# Design review of a minibinder against a DUF7736 protein

A cysteine near the end of a helix is the landmark of this site on the target, a DUF7736 domain-containing protein from Alphaproteobacteria. Its neighbours form a largely nonpolar surface with charged residues at the edges. All structures and binding outcomes described here came from computation, not measurement.

Target sequence: MDRLTTEQAAIIGAFTGIACGPFSDIHKLAEQRLGRPIWTHEFAIEGVIVQLREAVREDFLAICATPAPEGDGA

Starting binder, 84 residues: MSKKKKKKKIKKSFKKAFKEQGLEFDEDDFDLSESDLEGLSSKDVDKLAKGFGKGLAEAAKVKKMSTGQTDKQFKRILKAFKKN

Backbone model:
């Protein structure tokens, strides 16, 4: 099955700013990765957006490599 | 916006994003179908062209992805986007 999981969809949303699943999943992920409660309006704050993008960058890159094991030359 | 224009806009944005990363973009290996574009508004196309194009170009640079692998990944992400 080539479907993205709900966690993968949230990672993509957090990194790109384009929701591929419910916002609540992105919000929960953001609190987990930044290690603090995050209010909904904070997602409009550029500094928080940048912090979140950096926190999930490696996860996003790993998602892009996942379906091609022969291309996963880590 | 017609589906032909939507395809062209997305492809052009991906090509631009790849060029900014110093990568070649093989347009023959990046082929969107009409079903891929089904249900997308013009605003959706603008978001996808810019946001996913930049993100996937960064991934292609770091993970050494081909244009064909990029096409496959975009289609997986697009399916998740359309289900949302």

At the start, the binder's Ala59, Met65 and Gln73 surrounded that cysteine, target Cys64, while its Lys47, Phe52 and Phe81 met target Ile18. The second and third binder helices supplied most contacts. Each candidate was made from, and compared with, the best design so far, called the template. Edits always refer to the binder.

1. Gly51Ala/Lys72Met/Arg76Gln was predicted to be very harmful. Gly51 had grazed target Thr16 and Ile18, Lys72 had no steady partner, and Arg76 had hydrogen-bonded to the backbone of target Asp2. The candidate had no reliable pose, so the damage could not be traced to one edit.

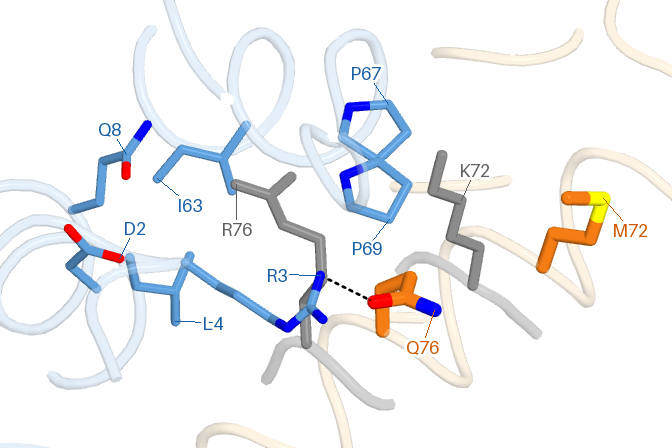
Arg76Gln and Lys72Met near target Asp2, Arg3 and Leu4, with old side chains gray, new ones orange and target residues blue. Only one of the repeated predictions is pictured each time, with dashes for its possible hydrogen bonds; a bond that most other predictions lack is treated as absent in the text.

2. Gly55Ala/Lys72Arg was predicted to improve binding and became the template. In the second helix, Gly55 had hardly reached target Phe15 and Phe60, whereas alanine packed against both. Its methyl group plausibly filled a small hydrophobic gap while steadying the helix. Arg72 still had no lasting contact, and Arg76 gained a salt bridge to target Asp2. Neither edit was tested alone.

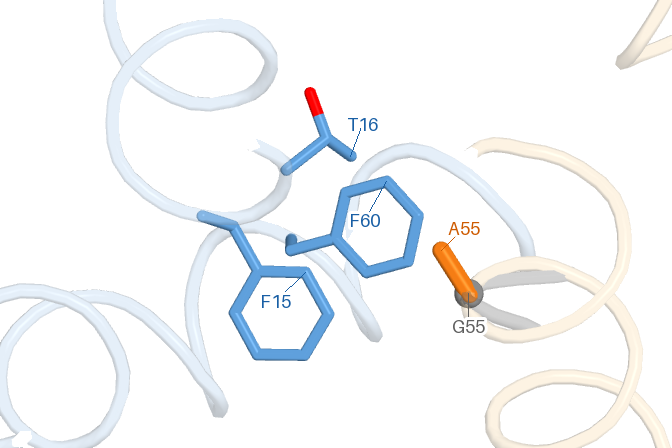
Gly55Ala beside target Phe15, Thr16 and Phe60.

3. Leu32Ile/Ser42Asp/Ile77Met was predicted to impair binding severely. Leu32, in a loop, and Ser42, in the second helix, had made no steady target contact, while Ile77 in the third helix had rested on target Ile12. No dependable pose emerged to show what had changed.

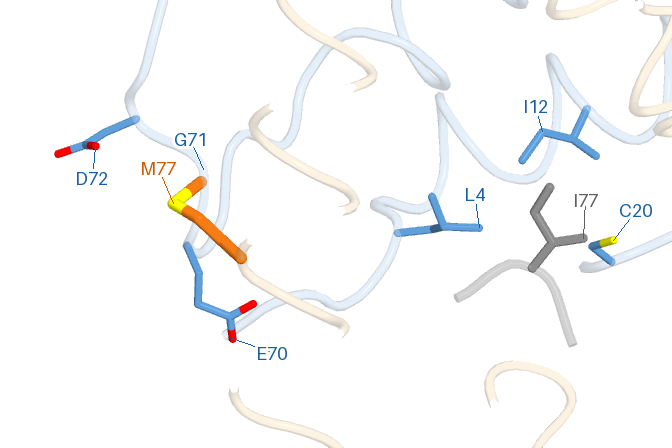
Ile77Met laid onto the template's pose, near target Leu4, Ile12 and Cys20.

4. For Glu58Trp/Gln73Leu, the prediction was of great harm. Tryptophan lay against target Arg57 and Leu61 but gave up the glutamate's salt bridge to Arg57. Leucine still touched target Cys64 but could not replace the glutamine's hydrogen bond to its backbone. The pose shifted, and Arg76 lost its salt bridge to target Asp2. Nonpolar bulk seemed a poor substitute for these polar links.

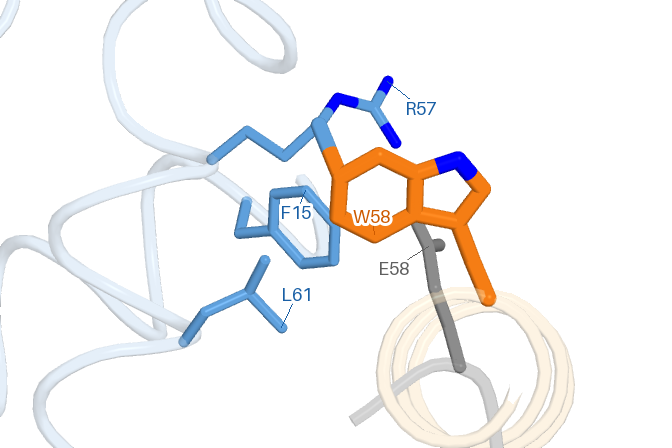
Glu58Trp beside target Phe15, Arg57 and Leu61.

5. Ile77Met alone was predicted to be very harmful. The isoleucine had packed against target Ile12, and with methionine the binder had no credible placement. This edit was thus enough to upset this template, though the contacts did not reveal why.

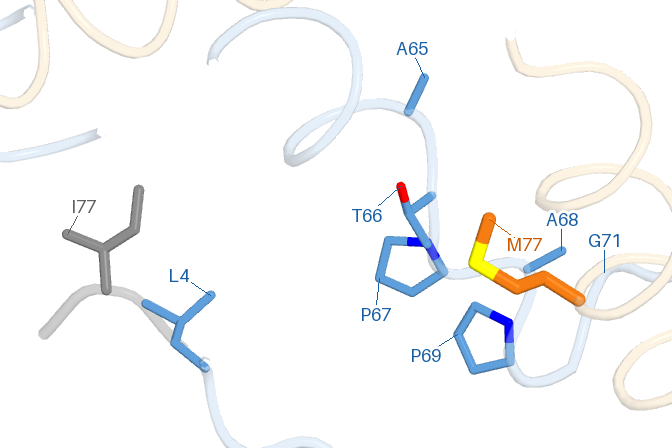
Ile77Met laid onto the template's pose, with target Leu4 and Ala65 through Pro69.

6. Lys47Leu/Gly51Leu/Gln73Asn was predicted to impair binding greatly. Leu47 kept the lysine's contact with target Ile18, and the shorter Asn73 hydrogen-bonded to the backbone of target Cys64 and Thr66 but lost the glutamine's packing. Leu51 pressed on target Phe15, Thr16 and Arg53, where glycine had only brushed Ile18. The pose moved, separating binder Phe52, Ala55 and Val62 from target Ile18, Phe15 and Leu61, respectively. Despite new contacts elsewhere, the bulk at 51 may have displaced the helix.

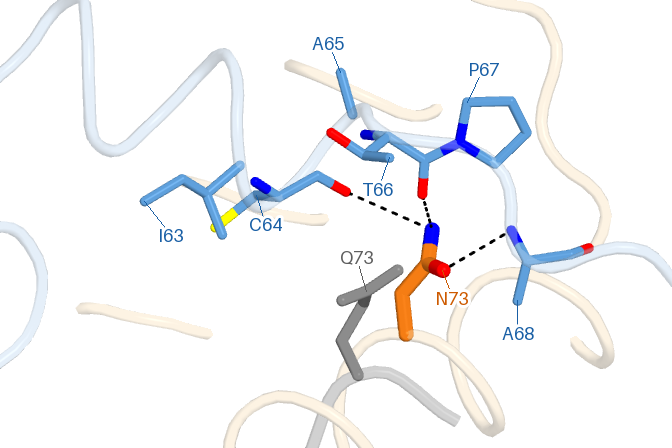
Gln73Asn beside target Ile63 through Ala68.

7. Leu32Ile/Ile77Met was predicted to be highly harmful. Leu32 had no regular target partner, Ile77 had met target Ile12, and the candidate gave no trustworthy pose. The loop edit evidently did not rescue methionine in this template.

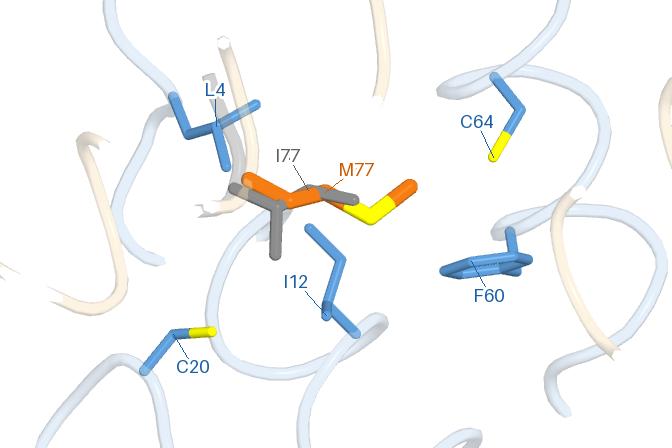
Ile77Met among target Leu4, Ile12, Cys20, Phe60 and Cys64.

8. With Arg76Met/Ile77Val/Asn84Gly, binding was predicted to be badly impaired. Met76 still lay on target Asp2 and Leu4 but lacked the arginine's salt bridge and backbone hydrogen bond. Val77 kept the contact with target Ile12. At the binder's C-terminus, glycine lost the asparagine's hydrogen bond to the backbone of target Ala19 and only skimmed Cys20 through Pro22. Losing polar anchors at both sites was a likely cause.

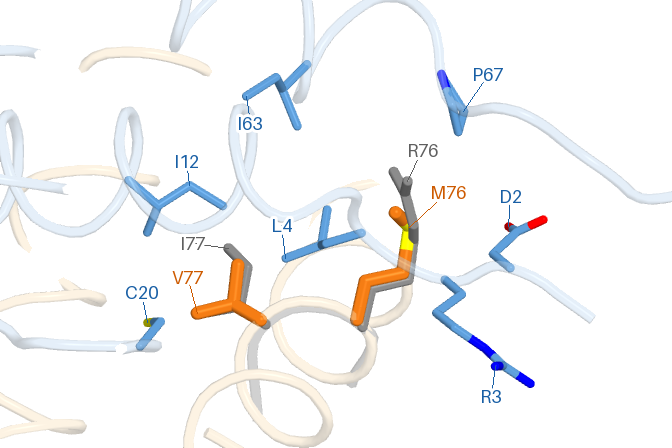
Arg76Met and Ile77Val near target Asp2, Leu4, Ile12 and Cys20.

9. Phe52Leu was predicted to be helpful and was carried forward. The phenylalanine had touched target Ile12, Thr16, Ile18 and Cys20, while leucine kept only Thr16 and Ile18. Binder Leu48 now packed against target Ile18, and Arg72 hydrogen-bonded to the backbone of target Thr66 and Pro67, although Arg76 left target Leu4. The smaller hydrophobic side chain may have let both helices settle more comfortably.

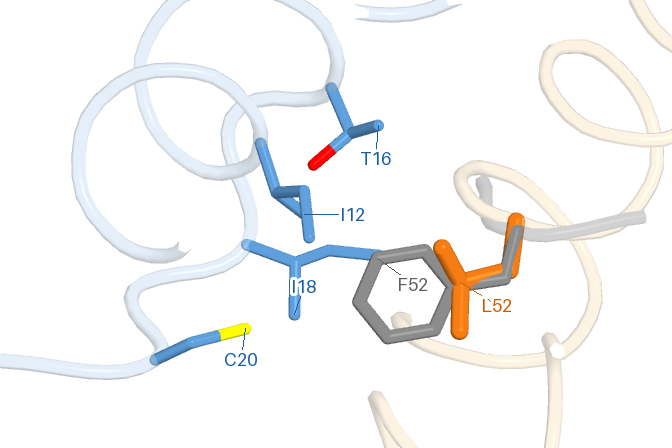
Phe52Leu beside target Ile12, Thr16, Ile18 and Cys20.

10. Asp29Lys/Gly68Ser/Ile77Met was predicted to improve binding and became the next template. Positions 29, in a loop, and 68, in the third helix, had no steady target contact before or after. Met77 kept the contact with target Ile12 and also reached Phe60. Gln73 added a hydrogen bond to the backbone of target Ile63 and Arg76 regained target Leu4, while Leu48 loosened from target Ile18. The earlier Phe52Leu may have made room for the longer, flexible methionine, but the accompanying edits could also explain the reversal.

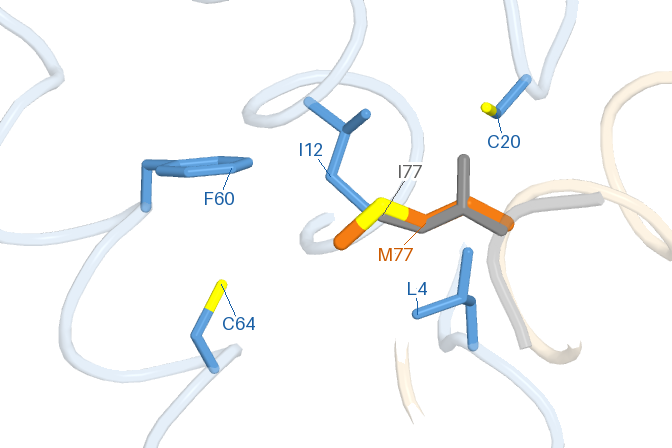
Ile77Met among target Leu4, Ile12, Cys20, Phe60 and Cys64.

11. Gln73Val/Arg76Gln was predicted to be harmful. Valine stayed against target Cys64 but lost the hydrogen bonds to the backbone of Ile63 and Cys64. Gln76 retained the backbone bond to target Asp2 but not the salt bridge or a hydrogen bond to target Gln8. Arg72 also lost its links to target Asp2 and Pro67. The third helix's polar network was thinner, which probably accounted for the decline.

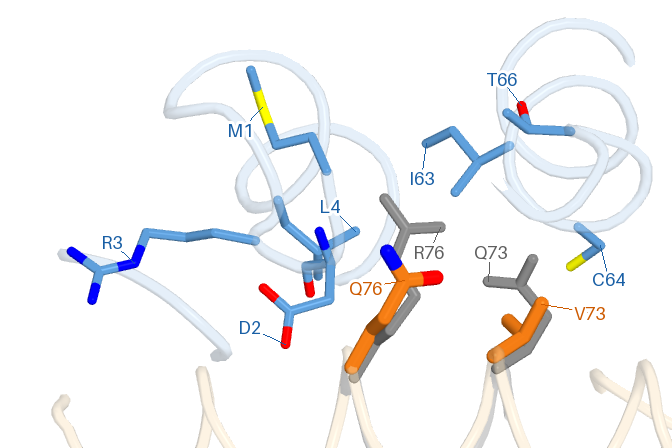
Arg76Gln and Gln73Val near target Asp2, Ile63, Cys64 and Thr66.

12. Leu48Ile/Arg72Tyr was predicted to impair binding sharply. Position 48 only brushed target Ile18 in either form. Tyrosine packed against target Met1, Ala68 and Pro69 and bonded to the Asp2 backbone, but gave up the arginine's salt bridge to Asp2 and its backbone bonds to Thr66 and Pro67. Binder Gln69 and Gln73 gained hydrogen bonds, yet Lys47 and Leu52 came away from target Ile18, and Leu52 from Thr16. The lost charge and the loosened second helix may both have mattered.

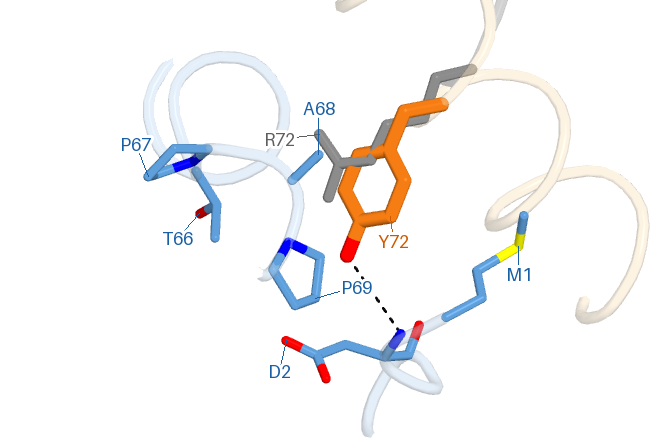
Arg72Tyr near target Met1, Asp2 and Thr66 through Pro69.

13. Severe harm was predicted for Val62Pro/Arg76Trp. Val62 had rested on target Leu61, and Arg76 had engaged target Asp2, Leu4 and Gln8. No convincing pose remained. Proline tends to disrupt a helix and tryptophan cannot form a salt bridge, so either could have been responsible.

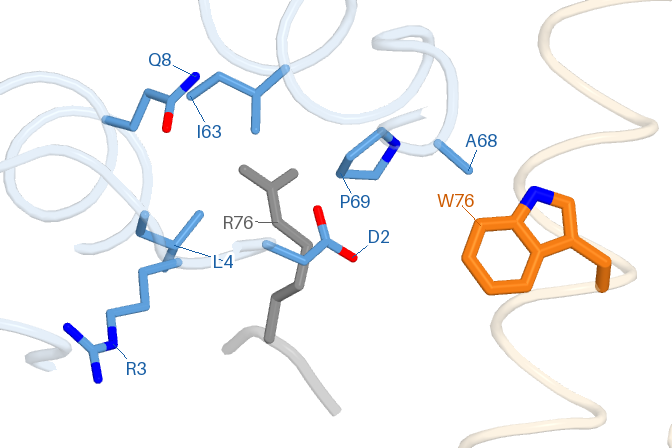
Arg76Trp laid onto the template's pose, near target Asp2, Leu4 and Gln8.

14. Arg72Glu/Arg76Asp/Phe81Leu was predicted to be very harmful. Glu72 held none of the arginine's contacts, and Asp76 paired with target Arg3 instead of Asp2. Leu81 added target Ile12 and Cys20 to the phenylalanine's contact with Ile18. Meanwhile Gln73 traded its backbone bonds to target Ile63 and Cys64 for Ala65, and Ala80 left target Cys20. Acidic side chains probably suited the surroundings of target Asp2 poorly.

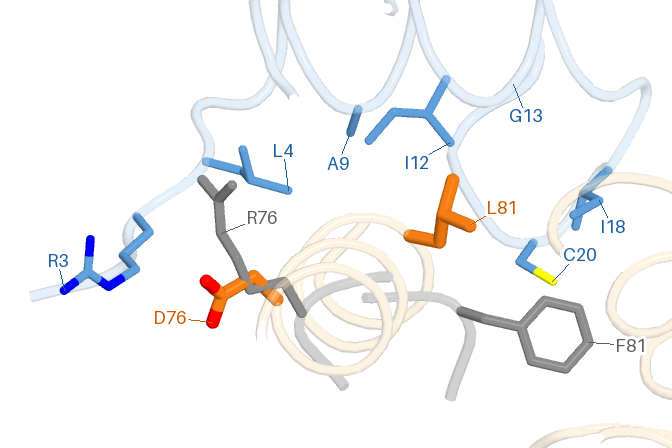
Arg76Asp and Phe81Leu near target Arg3, Leu4, Ile12, Ile18 and Cys20.

15. Met65Phe/Gln69Ile/Gln73Ala was predicted to impair binding heavily. Met65, in the loop between the contacting helices, had packed against target Cys64, and Gln69 had no stable partner. Alanine removed the amide with which Gln73 had bonded to the target backbone. Disturbing both contacts with Cys64 may explain the absence of a reliable pose.

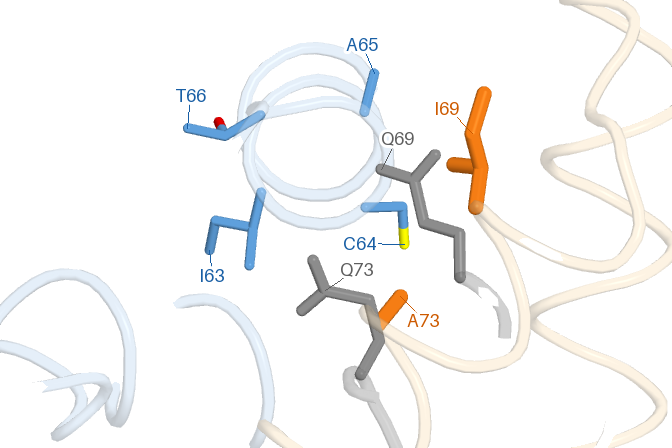
Gln73Ala and Gln69Ile beside target Ile63 through Thr66.

16. The prediction for Met77Trp/Ala80Met/Asn84Trp was very harmful. Met77 had touched target Ile12 and Phe60, Ala80 had met target Cys20, and Asn84 had bonded to the backbone of target Ala19 and Gly21. Every replacement was larger, suggesting crowding, but there was no dependable pose in which to check this.

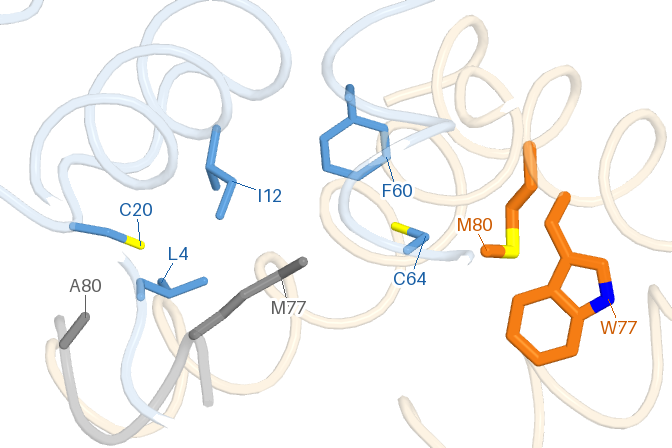
Met77Trp and Ala80Met laid onto the template's pose, near target Ile12, Cys20 and Phe60.

17. Gly51Arg/Glu58Gln/Ala80Val was predicted to impair binding greatly. Unlike glycine, Arg51 packed against target Ile18 and bonded to the Gly17 backbone. Gln58 reduced the salt bridge with target Arg57 to a hydrogen bond, and Val80 reached beyond target Cys20 to Leu4 and Ala9. Arg76 and Phe81 also gained contacts, but Lys47 and Leu52 lost target Ile18, and Leu52 lost Thr16. The added bulk may have pushed the second helix away.

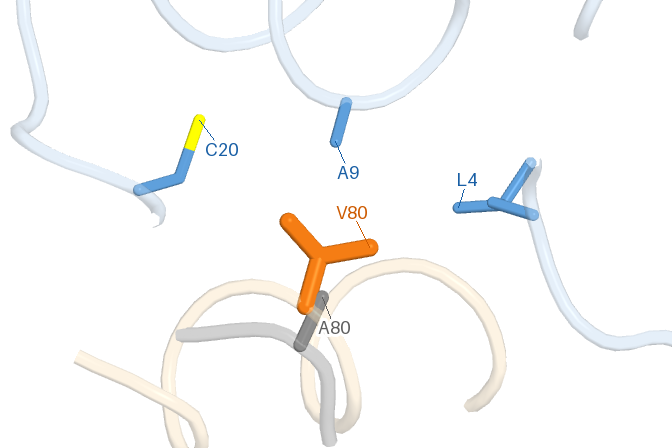
Ala80Val beside target Leu4, Ala9 and Cys20.

18. Leu48Phe/Lys63Ala was predicted to be harmful. Phenylalanine packed against target Ile18, which leucine had only grazed. At the other end of the second helix, alanine kept the lysine's contact with target Ala65 but lost Leu61. The lysine's long aliphatic stem may have been useful packing, although the edits were not separated.

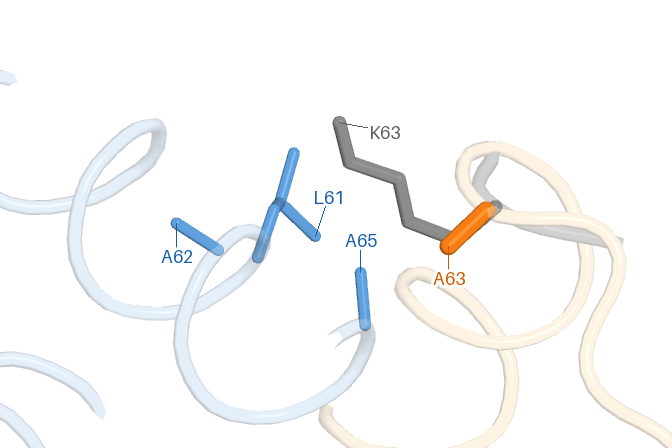
Lys63Ala beside target Leu61, Ala62 and Ala65.

19. Lys47Tyr/Glu58Tyr/Ala59Pro was predicted to impair binding severely. The original residues had contacted target Ile18, Arg57 and Cys64, respectively, and the candidate had no credible pose. A proline within the second helix and the loss of the glutamate's charge were both plausible causes.

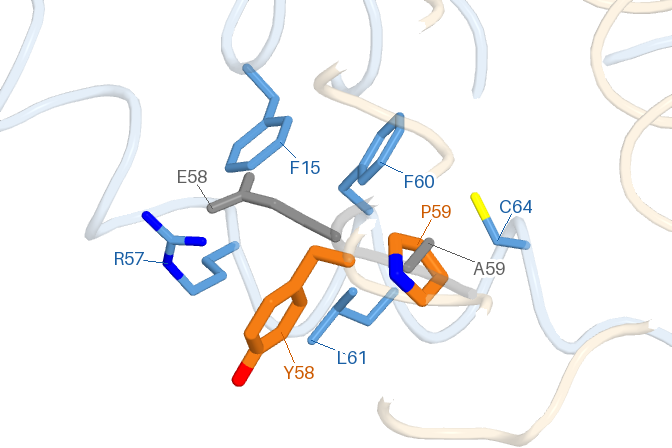
Ala59Pro and Glu58Tyr laid onto the template's pose, near target Arg57, Leu61 and Cys64.

The best design was candidate 10, carrying Asp29Lys/Phe52Leu/Gly55Ala/Gly68Ser/Lys72Arg/Ile77Met. It was predicted to bind far better than the start, with a confidently modelled interface.

Final sequence: MSKKKKKKKIKKSFKKAFKEQGLEFDEDKFDLSESDLEGLSSKDVDKLAKGLGKALAEAAKVKKMSTSQTDRQFKRMLKAFKKN

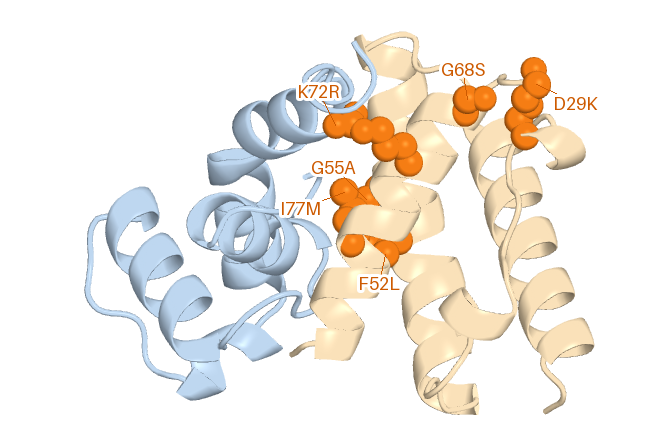
The final complex, with the target pale blue, the binder pale orange and side chains that differ from the start as orange spheres.

The predictions favored modest hydrophobic side chains in the middle of the interface: binder Leu52 against target Thr16 and Ile18, Ala55 against Phe15 and Phe60, and Ala80 against Cys20. Met77 suited target Ile12 and Phe60 only once Leu52, Lys29 and Ser68 were present. Binder Ala59 and Met65 covered target Cys64, Val62 and Lys63 covered Leu61, and Lys47 and Phe81 covered Ile18.

Around this core, the predictions favored keeping polar anchors: binder Arg72 and Arg76 at target Asp2, Glu58 at target Arg57, and the amides of Gln73 and Asn84 at the target backbone near Cys64 and Ala19. They disfavored candidates that removed these anchors, enlarged Gly51 or Ala80, or put proline in the second helix. Most of that evidence came from combined edits, and only Phe52Leu was predicted to be helpful on its own.